# Editing a nanobody against a Microbulbifer GST C-terminal domain

A single glutamate, near the end of the target chain, is the only acidic residue in a largely helical site rich in leucines, valines and aromatic rings. The target is a GST C-terminal domain-containing protein from Microbulbifer, possibly just one domain of it, and the binder is a nanobody.

Target sequence: MQFLAEQKPDAHLAPPVGSLAHYRLLEWLNFLSAEVHQLFKPLFWDGPEDEKKQARDSLVRRFDYIEKHLNKDYLMGDEFSVADAYLYVLSRWLEAQQFDMSQWPKLQAYQERMAQRPSVKQALQEEEI

Starting nanobody: QVQLQESGGGLVQPGGSLRLSCAASGSTSSSPMRGWYRQVPGKERELVATIIGPSFTFFADSARGRFTISRGNAKNTVYLQMNNLKPEDTAVYYCWSFLVGSPGSMTWGQGTQVTVSS

Backbone model:
């Protein structure tokens, strides 16, 4: 009998403090928040066209970097983490801003993997998309 | 330095509800992610719920459909509403916040016990 006791919840969403995985997670969260998330502001606020163009060009460079680092199923490797929840949200915003997603084939595959997770399916329903 | 304090835990019957609160001392306005995890003695920590930005929420499979997470308006507080509680939800619940920095950090509180039993 290995049903409920062997189900693996998303236990790696917050690796132990002091571990290498924890430091790598914090680096990803800083990058996603400070360098990627902020670039969407001109696009959401319908800012001046030159600021929007600069933001779009910068977003391309940031997602090129992310694409280069998606060498496994998830940002941290073979296991899902909270950084993947954040990246998934940002990648959906990228798509909603009508970027050509075909320039990031690993990110597209990543989006498909994320969309199949039950927890992500629920999040999408609650956001009415 | 941000300190987090959980409240709202307790004993509840199966099918009942509890609302956990996580109050922060200090500013968390720059925190892009806050959430809750829980720990059953002898098991690994389980992330329960995450809120990203103002309103995007993400839940573990075990919490899906029964729990909601929200930010309080001017109180630097995050709430976890837990409905239709089951005995397997019995655990110590910890809130956490990601604090942007160089390096960034995560902080969490002391935990609040939730016990679901008849």
């Amino acid at each position: 009998m290995q049903f409920l006791a062997e189900q693996k919840p998303d236990a790696h969403l917050a690796p132990p403090v002091g571990s290498l995985a924890h430091y790598r997670l914090l680096e990803w969260l800083n990058f996603l928040s400070a360098e990627v998330h902020q670039l969407f502001k001109p696009l959401f606020w319908d800012g001046p066209e030159d600021e929007k163009k600069q933001a779009r060009d910068s977003l391309v460079r940031r997602f090129d970097y992310i694409e280069k680092h998606l060498n496994k199923d998830y940002l941290m490797g073979d296991e899902f983490s909270v950084a993947d929840a954040y990246l998934y949200v940002l990648s959906r915003w990228l798509e909603a801003q009508q970027f050509d997603m075909s320039q990031w084939p690993k990110l597209q595959a990543y989006q498909e993997r994320m969309a199949q997770r039950p927890s992500v399916k629920q999040a999408l329903q609650e956001e009415e998309i | 330095q941000v300190q987090l304090q959980e409240s709202g835990g307790g004993l509840v019957q199966p099918g009942g509800s509890l609302r956990l609160s996580c109050a922060a001392s200090g500013s968390t306005s720059s925190s892009p992610m806050r959430g809750w995890y829980r720990q059953v003695p002898g098991k690994e920590r389980e992330l329960v719920a995450t809120i990203i930005g103002p309103s995007f929420t993400f839940f573990a499979d075990s919490a899906r459909g029964r729990f909601t997470i929200s930010r309080g308006n001017a109180k630097n507080t995050v709430y976890l509403q837990m409905n239709n509680l089951k005995p397997e939800d019995t655990a110590v619940y910890y809130c956490w916040s990601f604090l942007v920095g160089s390096p960034g950090s995560m902080t969490w509180g002391q935990g609040t016990q939730v016990t679901v039993s008849s």

All structures and outcomes here come from computation, and none from experiment. Numbering runs sequentially along each chain, with no antibody scheme. Each variant is built on the best design so far and compared with it.

## Variant 1: F56R, F59Y and V100Q

Replacing binder residues Phe56 and Phe59 in CDR2 and Val100 in CDR3 gives a variant that underperforms in silico. All three become more polar, but neither the start nor the variant docks reliably, so contacts cannot explain the result.

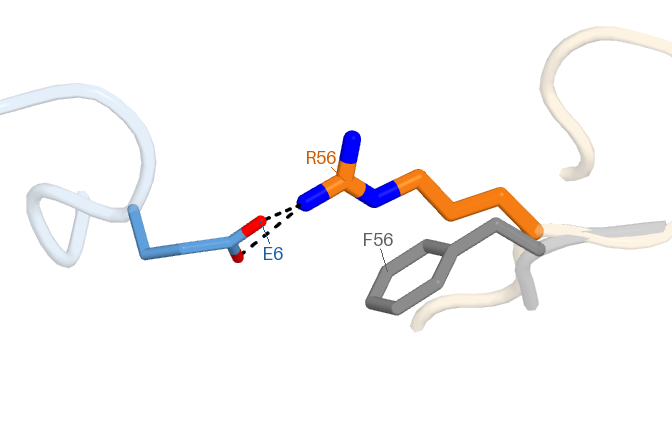
F56R near target Glu6, with the old binder laid onto the new pose; close-ups show the old side chain in gray, the new in orange and target residues in blue. Dashes in these pictures mark polar contacts in a single prediction; the discussion ignores those that don't recur across predictions.

## Variant 2: T50N, I52M and F98L

This set, with two replacements in CDR2 and one in CDR3, underperforms the start in silico. It removes two β-branched side chains and an aromatic ring. The nanobody's placement is again too uncertain to interpret, and the starting design stays.

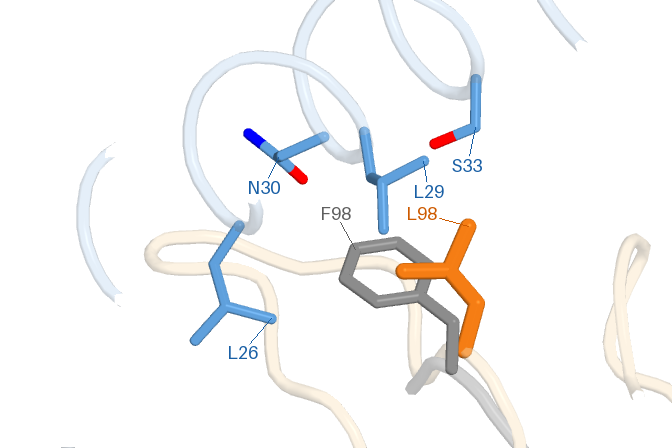
F98L with target Leu26, Leu29, Asn30 and Ser33.

## Variant 3: P32S

With serine for proline in CDR1, the nanobody outperforms the start in silico. A credible pose now emerges, although binder Ser32 has no consistent contact with the target. Proline restricts the backbone, so removing it may let the loop settle differently. P32S is carried forward.

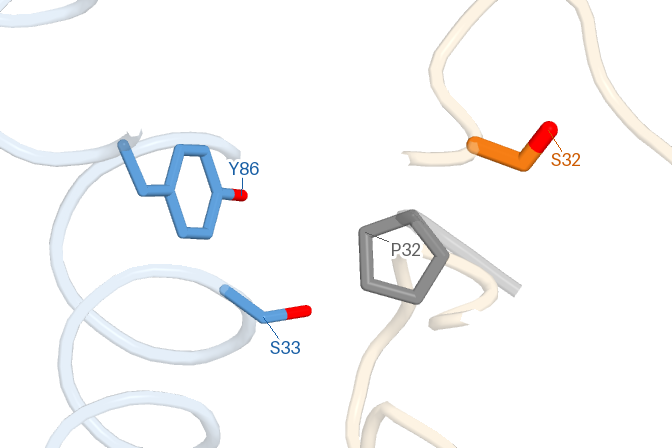
P32S with target Ser33 and Tyr86.

## Variant 4: P54K

P54K, in CDR2, underperforms in silico. The pose moves, yet neither proline nor lysine holds a lasting contact with the target. Any effect is probably indirect, and the replacement is dropped.

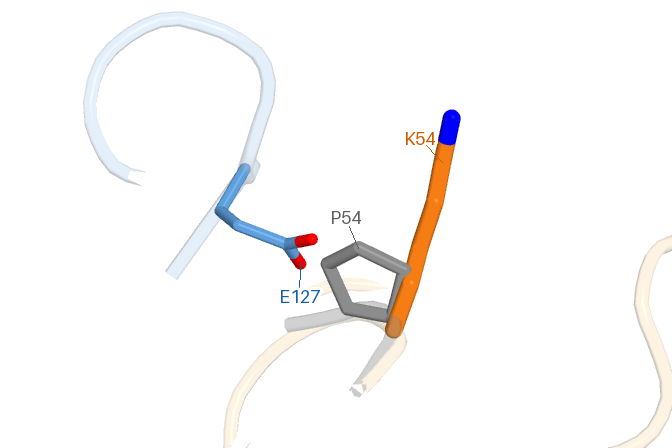
P54K with target Glu127.

## Variant 5: F56W, F58Y and S102Y

Together, these replacements underperform in silico by a wide margin. Beforehand, binder Phe56 lies against target Tyr88, Val89, Arg92, Ala123, Leu124 and Glu127. Binder Phe58 nestles among target Phe80, Ala85, Tyr88, Met114 and Val120, while Ser102 in CDR3 touches target Ala34.

Afterward, the nanobody has no dependable placement. Every new side chain is larger, so crowding is plausible, but no single one can be blamed.

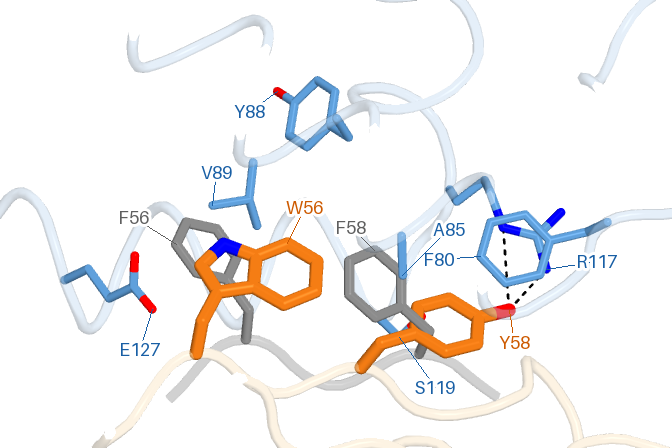
F58Y and F56W with target Phe80, Ala85, Tyr88, Val89, Arg117, Ser119 and Glu127.

## Variant 6: F58L, S102D and G104R

This trio strongly underperforms in silico, and its docking is uncertain. Leucine offers less surface than binder Phe58 to the hydrophobic patch around target Phe80, and aspartate puts a charge where Ser102 meets target Ala34. Arginine displaces CDR3's Gly104, whose backbone hydrogen-bonds to target Asn30. Any of these could be costly.

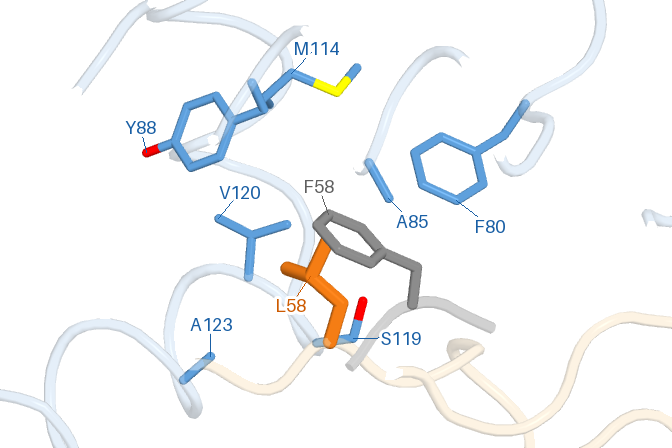
F58L with target Phe80, Ala85, Tyr88, Met114, Ser119, Val120 and Ala123.

## Variant 7: M106L

Conservative as it looks, M106L in CDR3 greatly underperforms in silico. Binder Met106 rests on target Leu26, whereas the leucine variant finds no convincing pose. Methionine's flexible, unbranched chain may adapt more easily to that surface.

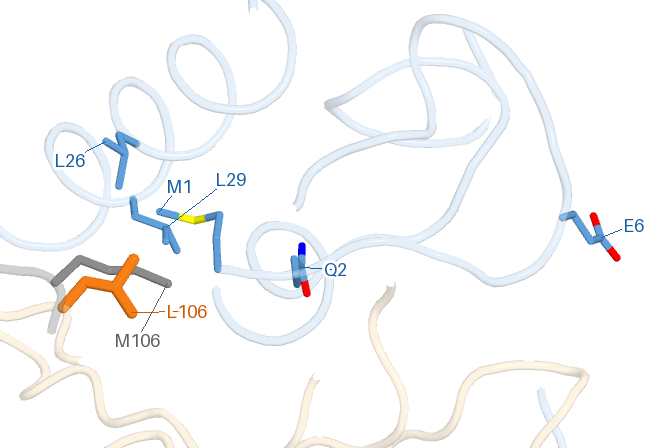
M106L with target Met1, Gln2, Glu6, Leu26 and Leu29.

## Variant 8: I52V

The I52V variant underperforms in silico, and by a lot. Binder Ile52 in CDR2 sits against target Ala85 and Val89; with valine, the placement becomes unreliable. Losing one carbon may loosen the packing in this particular background.

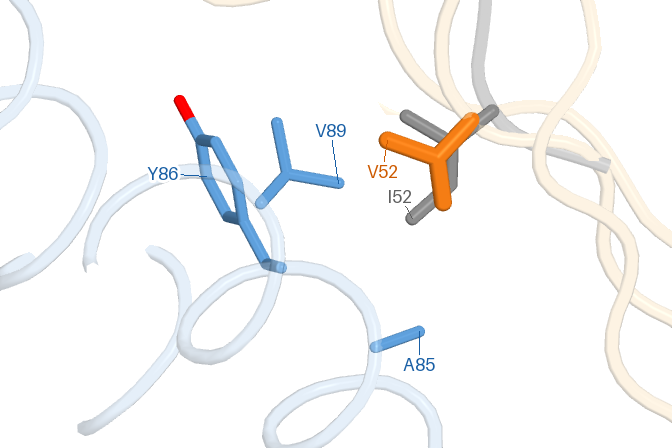
I52V with target Ala85, Tyr86 and Val89.

## Variant 9: S31L

S31L, in CDR1, markedly underperforms in silico. Binder Ser31 has no regular partner on the target, and the leucine variant cannot be placed with confidence, so contacts leave the loss unexplained. The P32S design remains the best so far.

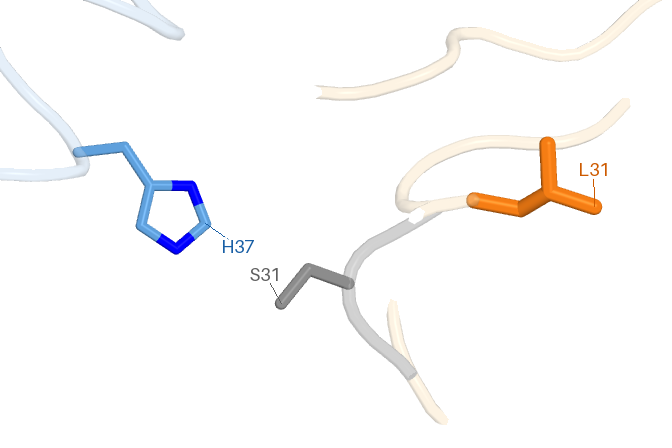
S31L near target His37, with the variant laid onto the earlier design's pose.

## Variant 10: M33L, I52V and F56Y

Combined, these CDR1 and CDR2 replacements outperform the best design so far in silico. Binder Leu33 meets target Tyr86 as methionine did, and Val52 keeps isoleucine's contacts with target Ala85 and Val89. Tyr56 gives up much of phenylalanine's packing but stays on target Val89 and hydrogen-bonds to Glu127, a natural partner for its hydroxyl. The pose adjusts, bringing binder Phe98 against target Asn30.

The hydrogen bond is an appealing explanation, but F56Y is not tested alone. I52V, harmful by itself, is evidently tolerated in this company. All three are carried forward.

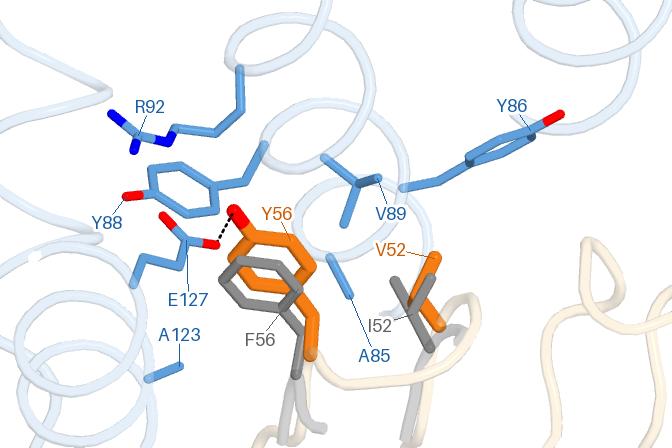
F56Y and I52V with target Ala85, Tyr86, Tyr88, Val89, Arg92, Ala123 and Glu127.

## Variant 11: Y56K, V100Q and G104Q

In silico, this variant heavily underperforms the best design so far. Binder Lys56 still touches target Val89 and forms a salt bridge with Glu127. In CDR3, Gln100 keeps valine's contact with target Ser33 but trades His37 for Ala34, and Gln104 lacks glycine's backbone bond to target Asn30.

As the nanobody moves, its Leu33 switches from target Tyr86 to Leu29, and its Tyr37 and Glu44 reach target Ala14 and Leu13, respectively. Binder Gly101 loses a backbone bond to target Ser33, and Ser102 leaves Ala34. The salt bridge apparently cannot offset the disturbance to CDR3.

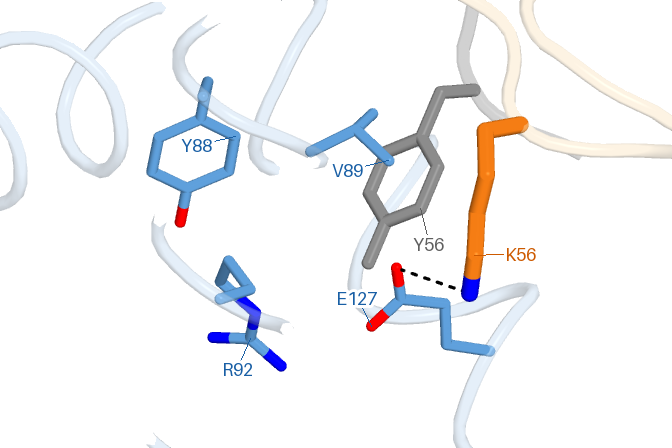
Y56K with target Tyr88, Val89, Arg92 and Glu127.

## Variant 12: P54K

Tried on the newer background, P54K underperforms substantially in silico. Binder position 54 again has no stable partner with either side chain. The pose changes and binder Ser102 separates from target Ala34, suggesting an effect transmitted through the nanobody's orientation.

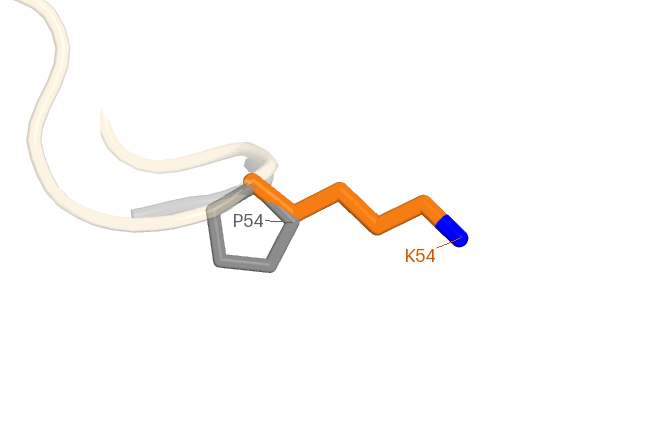
P54K, with no target residue close enough to be drawn.

## Variant 13: L33F

Phenylalanine at this CDR1 position makes the design underperform sharply in silico. Binder Leu33 leans on target Tyr86, while the variant has no trustworthy pose. Since methionine and leucine both fit, the rigid ring may be too bulky.

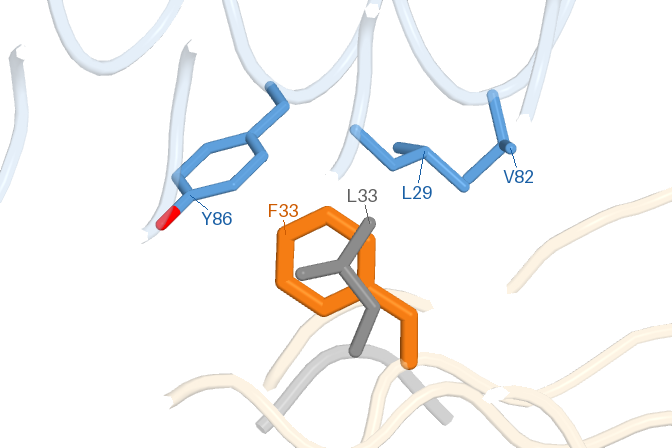
L33F with target Leu29, Val82 and Tyr86.

## Variant 14: V100P, S105T and M106L

These CDR3 replacements jointly underperform in silico. Binder Pro100 loses valine's contacts with target Ser33 and His37, and Thr105, like serine, stays clear of the target. Leu106 retains the contact with target Leu26, so leucine can fit here. The pose moves and binder Ser102 leaves target Ala34. Proline may reshape the loop, though its share is not isolated.

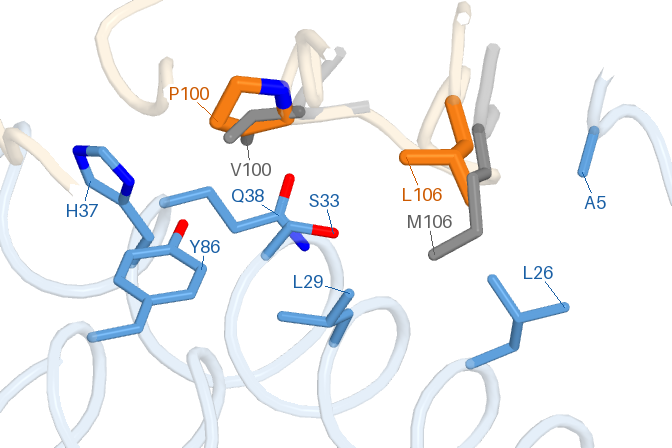
M106L and V100P with target Ala5, Leu26, Leu29, Ser33, His37, Gln38 and Tyr86.

## Variant 15: S32I, R34M and P54K

With two replacements in CDR1 and one in CDR2, this variant outperforms the best design so far in silico. Unlike serine, binder Ile32 packs against target His37 and Tyr86, whose rings suit a nonpolar neighbor. Positions 34 and 54 make no persistent target contact before or after.

The nanobody repositions: its Leu33 leaves target Tyr86, and its Val100 leaves Ser33 and His37. In the framework, Tyr37 gains target Ala14, while Arg45 and Leu47 form backbone-to-backbone hydrogen bonds with target Ala14 and His12, respectively. Ile32 is a plausible contributor, but the gain belongs to the set, which includes the twice-unfavorable P54K. All three are kept.

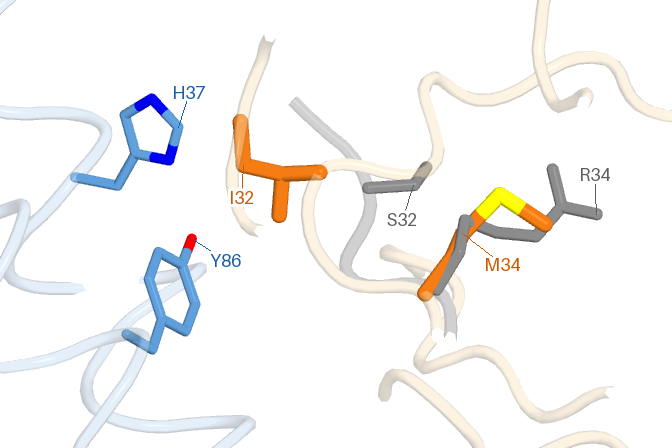
S32I and R34M with target His37 and Tyr86.

## The resulting design

Variant 15 is the best overall and far outperforms the start in silico. It carries P32I, M33L, R34M, I52V, P54K and F56Y. Its predicted interface is moderately confident, and real binding remains unknown.

Final nanobody: QVQLQESGGGLVQPGGSLRLSCAASGSTSSSILMGWYRQVPGKERELVATIVGKSYTFFADSARGRFTISRGNAKNTVYLQMNNLKPEDTAVYYCWSFLVGSPGSMTWGQGTQVTVSS

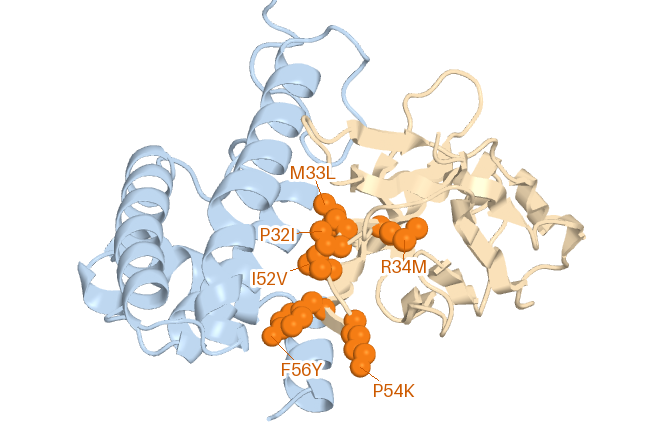
The final complex, with the target in pale blue, the binder in pale orange and side chains that differ from the start as orange spheres.

## What this target wants from a binder

The predictions favor hydrophobic coverage of two neighboring surfaces. On one, binder Phe58 fills the patch formed by target Phe80, Ala85, Tyr88, Met114 and Val120, with Tyr56 on target Val89. Aliphatic side chains at binder positions 32, 33 and 52 cover target His37, Val82, Ala85, Tyr86 and Val89. On the other, aromatic Trp96 and Phe98 and flexible Met106 from CDR3 gather around target Leu29, the latter two also covering Leu26.

Hydrogen bonds complete the modelled interface. Binder Gly104 uses its backbone to reach target Asn30, Phe59 does likewise with Arg117 and Ser119, and the framework pairs with the target loop at His12 and Ala14. Target Glu127 accepts a hydroxyl, supplied in the final pose by binder Ser55 rather than Tyr56.

The predictions disfavor phenylalanine at binder position 33, leucine at 31 and, less firmly, leucine at 106. Variants that replace Phe58 or Gly104, or put a positive charge at 56, also fare poorly, though always alongside other replacements. Val52 and Lys54 are favored only in combination, so neither should be expected to help alone.